Notes on a Designed Minibinder for a Plant VPS2-like Protein

The target is vacuolar protein sorting-associated protein 2-like protein 1, from Mesangiospermae.

Target sequence: MSFLFGQKKSPAELLRENKRMLDKSIREIERERQGLQNQEKKLIAEIKKTAKQGQMGAVKVMAKDLIRTRHQITKFYALKSQLQGVSLRIQTLKSTQAMGEAMKGVTKAMGQMNRQMKPTSFAEDYARV

Starting binder sequence: MTREERKKRIKKRAKRLRKIAAELVKQFKALVELLKNEDLDDSEKEGIQELLLELLRVIISIIAFRKEIAEEVEEDE

Structure prediction before any mutation:
């Protein structure tokens, strides 16, 4: 019976592993934000050049892409900030307070998220984009 | 930038967001399994529950963000 689980990791070990992977995800998000910022700079230069050439139809499309790029930069920054907060809370976990009934909501949301995150459904939605 | 280059960048970004979401879901599940540990006191369990809520909010945000990116590509078609 017990052989199925092998060596049990301590709560402290699990938290350290979780924080390490979370910090890796934070770095990946920041890398995406920096790439988008570089893309924004290039797009601004392209818009100026294209406008001087009188190609205002193309400028209109580029301006839409610029707005979307700036919005995405903001989204990545917000995600980074949120995850940094989670990472800090892992460090201070033993000093937290009671949260009672919130667990019922978490359980329900987790079930919905698992169905939404199954590889086939998620892959089918966006694999071709 | 060409239309094909833009589509390639968007697909790559969406794939990275999916990967990040999948990793966060794994972390969420690990924290749920930690709640089953009988060695945790009530304060520790409640702290993990708060952490789960914050992490869930981020996961939902990433999924919505990826969907938004995909819809933007379709609008430009």
């Amino acid at each position: 019976m017990s052989f199925l689980f092998g060596q049990k990791k301590s709560p402290a070990e699990l938290l350290r592993e979780n924080k390490r992977m979370l910090d890796k995800s934070i770095r990946e998000i920041e890398r995406e934000r920096q790439g988008l910022q570089n893309q924004e700079k290039k797009l601004i230069a392209e818009i100026k050049k294209t406008a001087k050439q009188g190609q205002m139809g193309a400028v209109k499309v580029m301006a839409k892409d610029l707005i979307r790029t700036r919005h995405q930069i903001t989204k990545f920054y917000a995600l980074k900030s949120q995850l940094q907060g989670v990472s800090l809370r892992i460090q201070t976990l033993k000093s937290t307070q009671a949260m009672g009934e919130a667990m019922k909501g978490v359980t329900k949301a987790m079930g919905q998220m698992n169905r939404q995150m199954k590889p086939t459904s998620f892959a089918e939605d966006y694999a071709r984009v | 930038m060409t239309r094909e280059e833009r589509k390639k960048r968007i697909k790559k970004r969406a794939k990275r967001l999916r990967k990040i979401a999948a990793e966060l879901v794994k972390q969420f599940k690990a924290l749920v399994e930690l709640l089953k540990n009988e060695d945790l006191d009530d304060s520790e369990k409640e702290g993990i529950q708060e952490l789960l809520l914050e992490l869930l909010r981020v996961i939902i945000s990433i999924i919505a963000f990826r969907k938004e990116i995909a819809e933007e590509v379709e609008e430009d078609e």

Every structure and every binding outcome in these notes was computed by a model; none was measured in a laboratory, and none should be read as an experimental finding.

The first round made two substitutions in the parent, meaning the best design so far: p.Phe28Leu on helix 1 and p.Leu51Arg on helix 2 of the binder. Engagement of the target by this double variant was predicted to wane, plainly though not drastically. The parent's Phe28 had rested against target Val106 and Met110, and Leu28 kept no steady contact there. Leu51 had packed against target Val86, Arg89 and Ile90. Arg51 still lay against Arg89 and Ile90, and its side chain hydrogen-bonded to the backbone of Arg89, Ile90 and Thr92. The likely trouble is a positive charge placed beside the target's own Arg89, although the loss at position 28 may have counted as much. The parent stayed as it was.

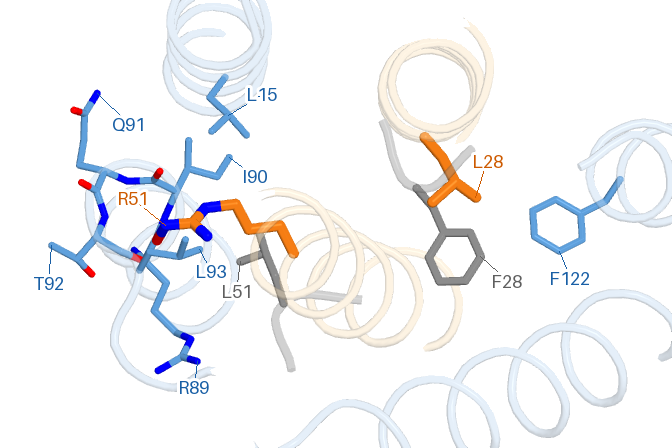
Close-up of p.Phe28Leu and p.Leu51Arg, with the old side chains in gray, the new ones in orange and target residues, including Arg89, Ile90 and Thr92, in blue. These views use one predicted model apiece and draw its polar contacts as dashes; a bond that most other predictions lack is treated as absent in the text.

The next round paired p.Leu24Thr with p.Leu31Asn, both on helix 1 of the binder. Within the binder, this pair of changes was predicted to decrease affinity for the target by a large margin. In the parent, Leu24 packed on target Leu83 and Leu31 packed on target Asn18. The model could not settle on a reliable placement for the variant, so there were no new contacts to read. A reasonable inference is that two greasy side chains facing the target were poorly replaced by polar ones. The two effects cannot be separated, and the parent was kept.

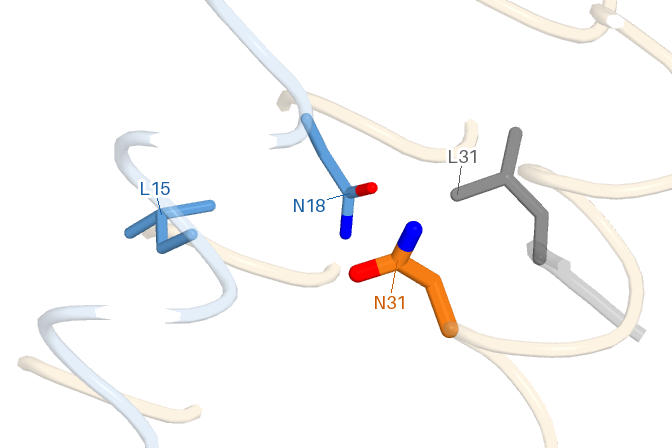
Close-up of p.Leu31Asn, with target residues Leu15 and Asn18.

Then came p.Leu17Phe on helix 1 and p.Gln49Phe on helix 2. So here's the deal with the double variant: it was predicted to bind the target far worse. Leu17 had packed against target Phe76, while Gln49 had only grazed Met99, Gly100 and Met103. Again the model gave no trustworthy arrangement of the complex. Both substitutions brought in a larger aromatic ring, and one or both may have been too bulky for the space available. The parent carried on unchanged.

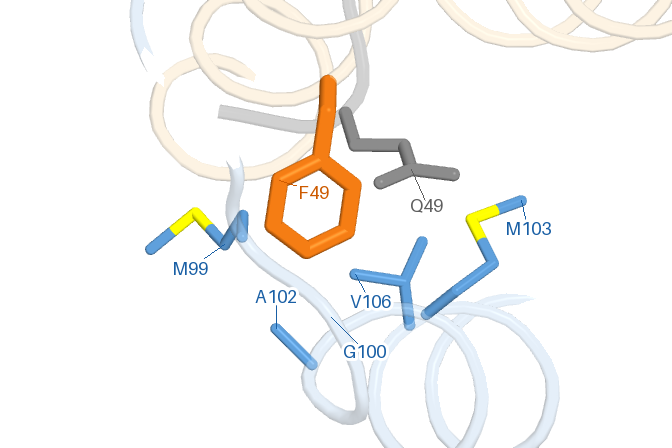
Close-up of p.Gln49Phe laid onto the earlier design's pose, with target residues Met99, Gly100 and Met103.

The following round changed two neighbors on helix 1, p.Arg9Leu and p.Lys12Tyr. Engagement of the target by this variant was predicted to intensify, and it became the new parent. The direct contacts were slim. Residue 9 brushed target Gln39 both before and after, and residue 12 went from no steady contact to a light touch on target Glu32. Elsewhere, binder Glu54 now packed on target Arg89, but binder Arg13 gave up its hydrogen bond to Gln72 and its packing on Phe76. Those contacts do not account for the gain, and neither substitution can claim it alone.

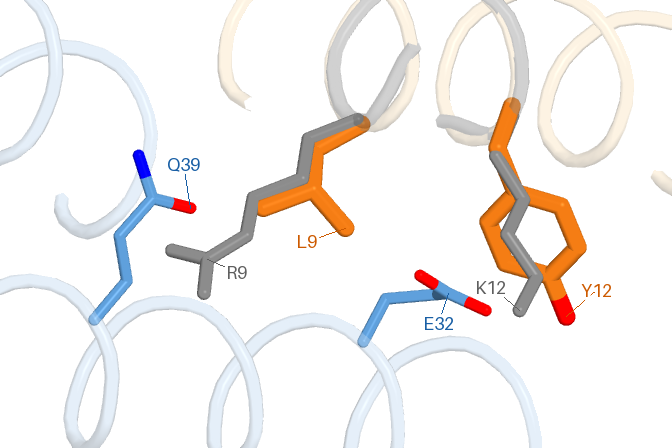
Close-up of p.Arg9Leu and p.Lys12Tyr, with the old binder laid onto the new pose and target residues Glu32 and Gln39.

With Leu9 and Tyr12 in place, the next round tried p.Ile20Val on helix 1 and p.Glu72Met on helix 2. Within the binder, these changes were predicted to decrease affinity for the target, by a plain margin. Ile20 had packed on target Ile29; the smaller Val20 made only light contact with Ser25 and Glu28. Glu72 had packed on target Arg68 and hydrogen-bonded to Gln72, but Met72 merely skimmed both. Methionine carries no charge to offer an arginine, which probably contributed. Binder Arg13 regained its packing on target Phe76, evidently not enough to compensate. The parent was retained.

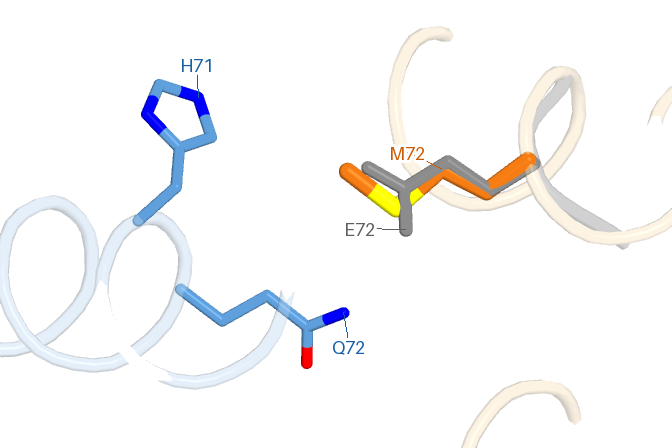
Close-up of p.Glu72Met, with the old binder laid onto the new pose and target residues His71 and Gln72.

A further round combined p.Glu33Met on helix 1 with p.Phe65Trp on helix 2. So here's the deal with this variant: it was predicted to bind the target much worse. Position 33 had no steady contact with the target before or after. Trp65 packed on the same four target residues as Phe65: Gln72, Lys75, Phe76 and Leu79. Around them, the binder lost Met1's backbone hydrogen bond to target Glu46, Arg13's hydrogen bond to Gln39 and Glu54's packing on Arg89, while Gln27 gained hydrogen bonds to Ser25 and to the backbone of Met21. Tryptophan's extra bulk may have disturbed the fit, but that is only a guess while Met33 shares the blame. The parent stood.

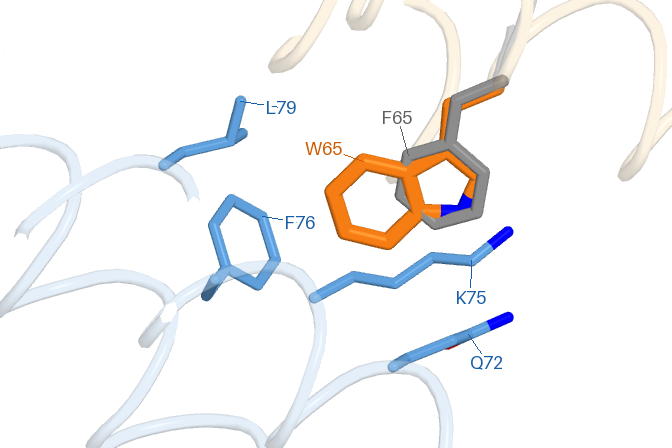
Close-up of p.Phe65Trp, with the old binder laid onto the new pose and target residues Gln72, Lys75, Phe76 and Leu79.

Next were p.Leu9Met on helix 1 and p.Leu55Thr on helix 2. Engagement of the target by the double variant was predicted to wane severely. In the parent, Leu9 grazed target Gln39 and Leu55 lightly touched Leu22, Leu83 and Val86. No dependable pose came out for the variant. Threonine is smaller and more polar than leucine, a likely poor match for those three greasy target residues, yet the round does not isolate it from Met9. Nothing was carried forward.

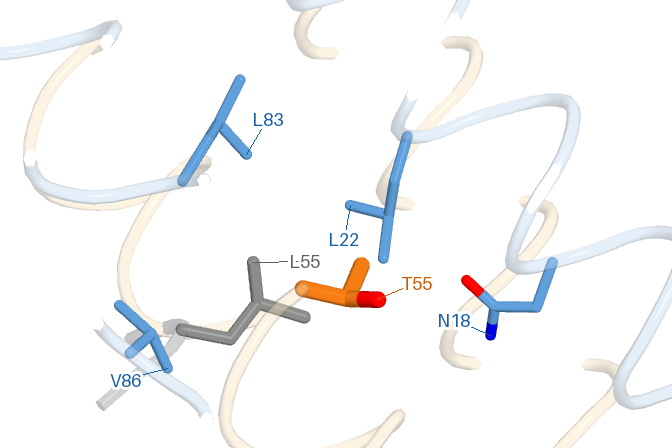
Close-up of p.Leu55Thr, with target residues Asn18, Leu22, Leu83 and Val86.

Two more helix 1 positions followed, p.Ala21Ile and p.Asn37Ser. Within the binder, the pair was predicted not to alter affinity for the target appreciably. Position 21 had no steady contact with the target in either version, and Asn37 gave up only a faint touch on target Phe3. The predicted pose shifted, bringing binder Arg13 onto target Phe76 and binder Ile20 onto target Glu28. Substitutions at residues that do little at the interface can reasonably leave binding level. The parent was kept.

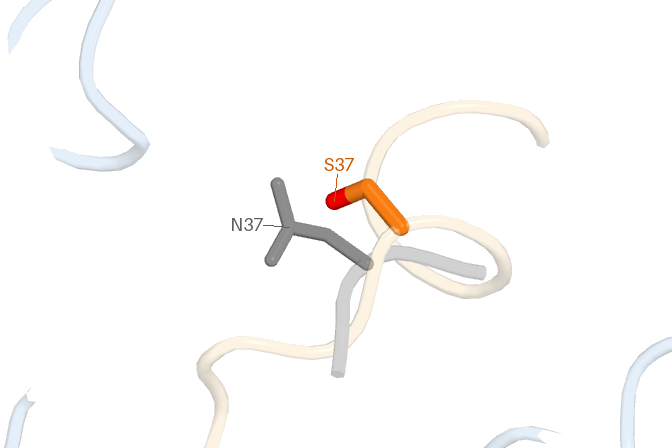
Close-up of p.Asn37Ser, with the old binder laid onto the new pose and no target residue near enough to be drawn.

The round after that changed two helix 2 residues, p.Ile48Leu and p.Leu51Val. So here's the deal with this variant: it was predicted to bind the target better, and it became the parent. Ile48 had made no steady contact, whereas Leu48 packed on target Leu93. Leu51 had packed on target Val86 and Ile90; Val51 packed on Arg89 and Ile90. The pose moved, and binder Glu54 lost its salt bridge with target Arg89. New greasy contact at Leu93 plausibly helped, though the two substitutions were never tested apart.

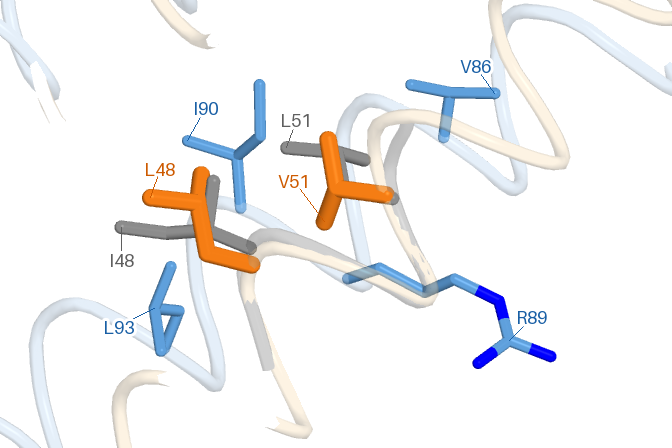
Close-up of p.Ile48Leu and p.Leu51Val, with the old binder laid onto the new pose and target residues Val86, Arg89, Ile90 and Leu93.

On this new parent, p.Asp41Leu in the loop was joined with p.Lys45Tyr at the start of helix 2. Engagement of the target was predicted to persist essentially unchanged. Neither position had a steady contact with the target before or after, even though the pose shifted. That fits the level result: a large change in side chain character means little to the target where the side chain does not reach it. The parent remained.

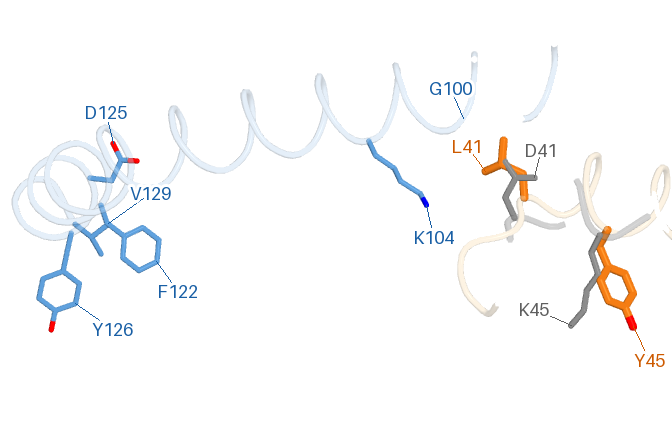
Close-up of p.Asp41Leu and p.Lys45Tyr, with nearby target residues including Lys104, Phe122 and Tyr126.

Two conservative-looking substitutions came next, p.Leu9Ile on helix 1 and p.Asp76Glu near the end of helix 2. Within the binder, they were predicted to decrease affinity for the target by a large margin. The contacts hardly registered it. Ile9 still brushed target Gln39, and Glu76 kept both the salt bridge with target Arg68 and the unfavorable closeness to target Asp65. The listed contacts do not explain so large a drop, and the honest course is to say so. The parent was unchanged.

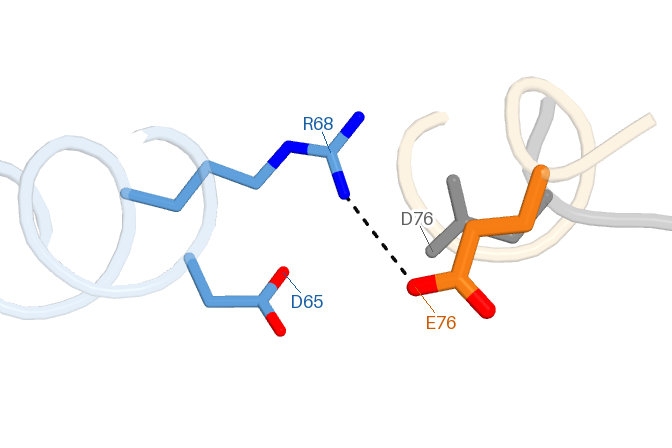
Close-up of p.Asp76Glu, with the old binder laid onto the new pose and target residues Asp65 and Arg68.

The next round brought back p.Leu17Phe on helix 1, now with p.Glu54Tyr on helix 2. So here's the deal with the pair: it was predicted to bind the target far worse. Phe17 still packed on target Phe76 and Tyr54 still packed on target Arg89, while binder Ile69 lost its packing on target Gln72. Phe17 had now appeared in two sharply weakened pairs with different partners, which makes its added size a fair suspect, not a proven cause. The parent was kept.

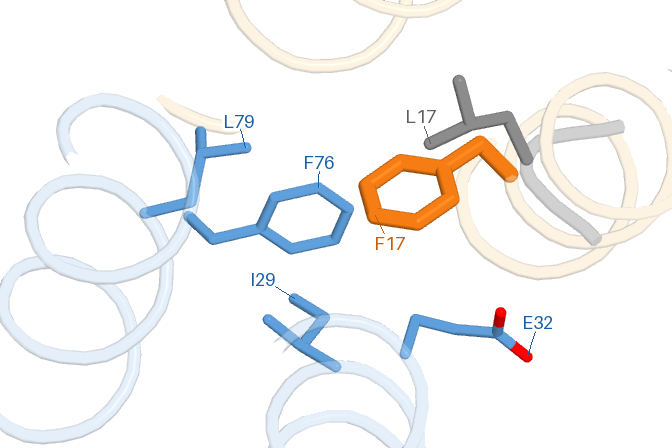
Close-up of p.Leu17Phe, with target residues Ile29, Glu32, Phe76 and Leu79.

Loop substitution p.Asp41Leu then returned alongside p.Glu54Ile on helix 2. Engagement of the target was predicted to hold steady. Residue 41 again had no steady contact. Glu54 had packed on target Arg89, and Ile54 packed on both Arg89 and Val86, while binder Arg6 newly packed on target Asp65. Added greasy contact with Val86 may have offset the lost negative charge. The result also suggests that an acid at position 54 is not essential. Neither change was adopted.

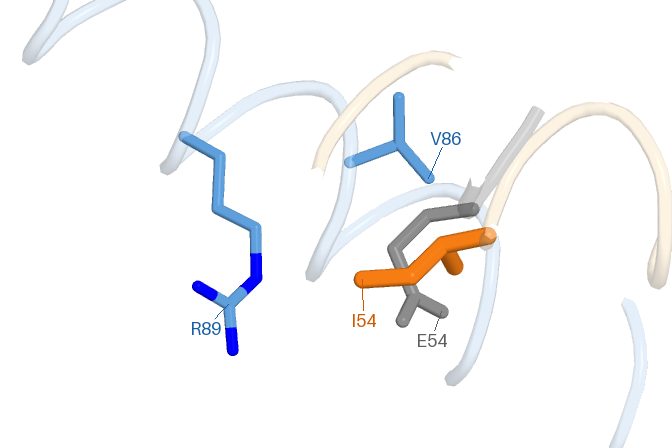
Close-up of p.Glu54Ile, with target residues Val86 and Arg89.

Helix 2 was then altered at p.Ser61Val and p.Phe65Leu. Within the binder, these changes were predicted to decrease affinity for the target plainly. Val61 did gain packing on target Leu79, where Ser61 had only touched Leu79 and Gln82. Leu65, however, kept Lys75 and Phe76 but lost Gln72 and Leu79. The pose shifted: binder Glu68 formed a salt bridge with target Lys75, and binder Asp76 lost its own with target Arg68. Leucine is smaller than phenylalanine and lacks its ring, so it probably covered this patch less well. The parent stood.

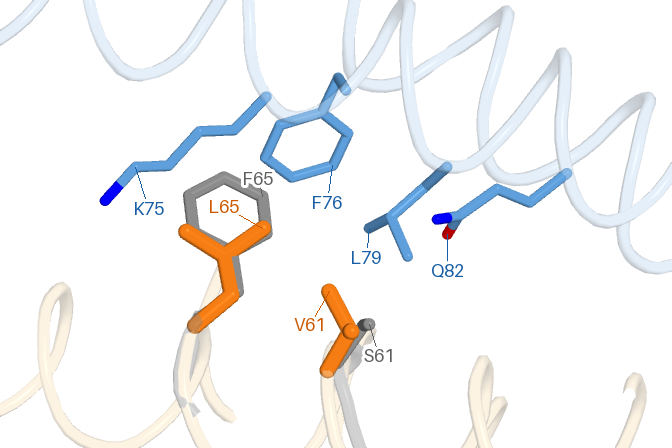
Close-up of p.Ser61Val and p.Phe65Leu, with the old binder laid onto the new pose and target residues Lys75, Phe76, Leu79 and Gln82.

The following round tested p.Ile20Lys on helix 1 with p.Leu55Met on helix 2. So here's the deal with this variant: it was predicted to bind the target about as well as the parent. Ile20 had packed on target Ile29. Lys20 instead packed on and hydrogen-bonded to target Ser25 and formed a salt bridge with target Glu28. In the same model, binder Arg16 lost its salt bridge with Glu28. Met55 made only light contacts, as Leu55 had. One kind of attraction seems to have been traded for another. The parent stayed.

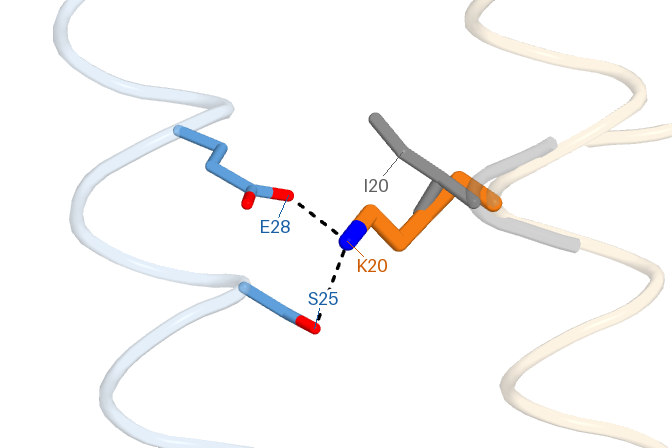
Close-up of p.Ile20Lys, with the old binder laid onto the new pose and target residues Ser25 and Glu28.

Next, p.Ala30Ile on helix 1 was paired with p.Lys45Gln on helix 2. Engagement of the target was predicted to wane, by a plain margin. Ala30 had lightly touched target Asn18, and Ile30 had no steady contact; position 45 had none in either version. Binder Arg6 gained packing on target Asp65, which did not rescue the variant. The larger side chain at 30 may have sat awkwardly, but the contacts lost were too small to explain the result with confidence. The parent was retained.

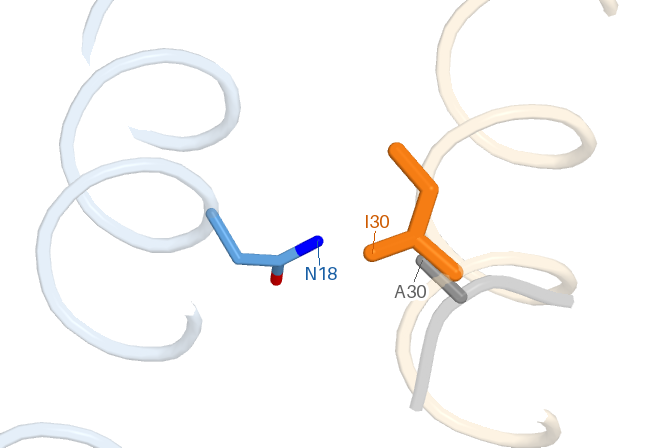
Close-up of p.Ala30Ile, with target residue Asn18.

A round of trimming followed on helix 2, p.Leu48Ala with p.Ile62Gly. Within the binder, the pair was predicted to leave affinity for the target about the same. That is worth a pause, because both positions lost packing: Ala48 only skimmed target Leu93, and Gly62 only skimmed target Leu79. The pose shifted, with binder Arg13 packing on target Gly35 and binder Ile20 on target Glu28, and these contacts may have made up the difference. The parent was not replaced.

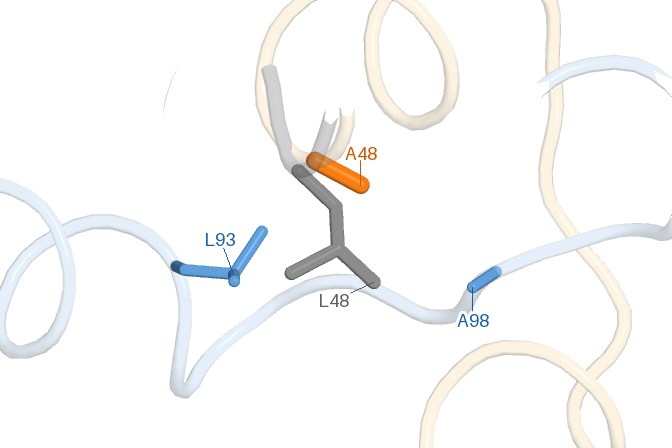
Close-up of p.Leu48Ala, with the old binder laid onto the new pose and target residues Leu93 and Ala98.

The next round joined p.Glu33Lys on helix 1 with p.Asp41Gly in the loop. So here's the deal with this variant: it was predicted to bind the target better, and it became the parent. Neither residue had a steady contact with the target before or after. The pose shifted, and binder Arg6 packed on target Asp65. That same contact had appeared in earlier variants that were level or worse, so it cannot carry the explanation. The cause remains open, as does the share owed to each substitution.

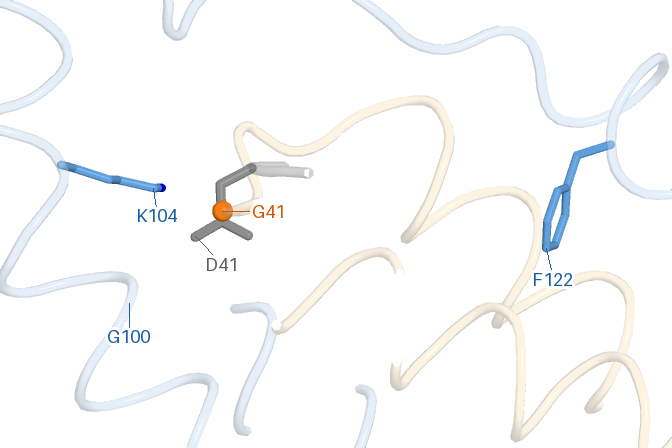
Close-up of p.Asp41Gly, with target residues Gly100, Lys104 and Phe122.

That variant was the best design overall, predicted to bind far better than the starting one. It carried six substitutions: p.Arg9Leu, p.Lys12Tyr, p.Glu33Lys, p.Asp41Gly, p.Ile48Leu and p.Leu51Val.

Best binder sequence: MTREERKKLIKYRAKRLRKIAAELVKQFKALVKLLKNEDLGDSEKEGLQEVLLELLRVIISIIAFRKEIAEEVEEDE

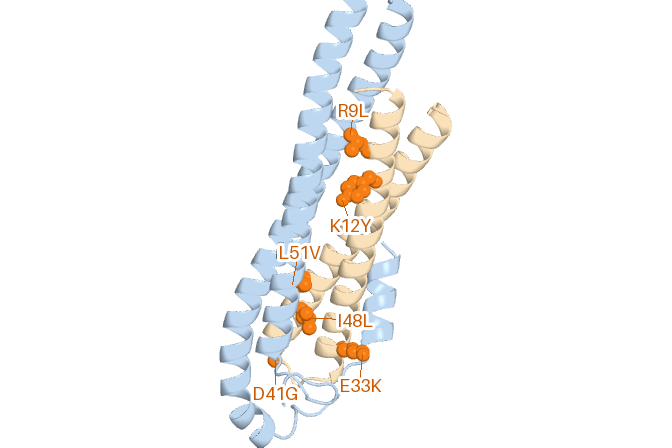
The whole complex, with the target in pale blue, the binder in pale orange and the side chains that differ from the start shown as orange spheres.

What, then, does this target want from a binder? The predictions favor a greasy stripe along both helices. In the best model, binder Leu17 and Phe65 meet target Phe76, Leu24 and Val58 meet Leu83, Leu34 meets Pro11, Leu14 and Leu15, and Leu48 and Val51 meet Leu93 and Ile90. Size matters within that stripe. Phenylalanine suits position 65, where the pairs containing tryptophan or leucine did worse, while leucine looks safer than phenylalanine at 17. Polar replacements at 24 and 31 are best avoided, at least together, and so is arginine at 51, beside the target's Arg89.

Around the stripe, charges should be opposite. Binder acids at 50, 75 and 76 pair with target Arg89 and Arg68, and binder arginines at 6, 13 and 16 pair with target Asp65, Glu32 and Glu28. Glu72 is worth keeping for Arg68 and Gln72, though its one replacement was tested alongside another change. Some positions look more forgiving: 20 accepted lysine in a level pair, 54 accepted isoleucine, and 48 accepted alanine.

Two cautions remain. Leu9 barely touches the target, yet both pairs that altered it fell sharply, and substitutions at 33 and 41 accompanied a gain without touching the target at all. Contacts are a guide, not a full account. And because every round changed two residues at once, each lesson about a single position is a predicted tendency that still needs testing on its own.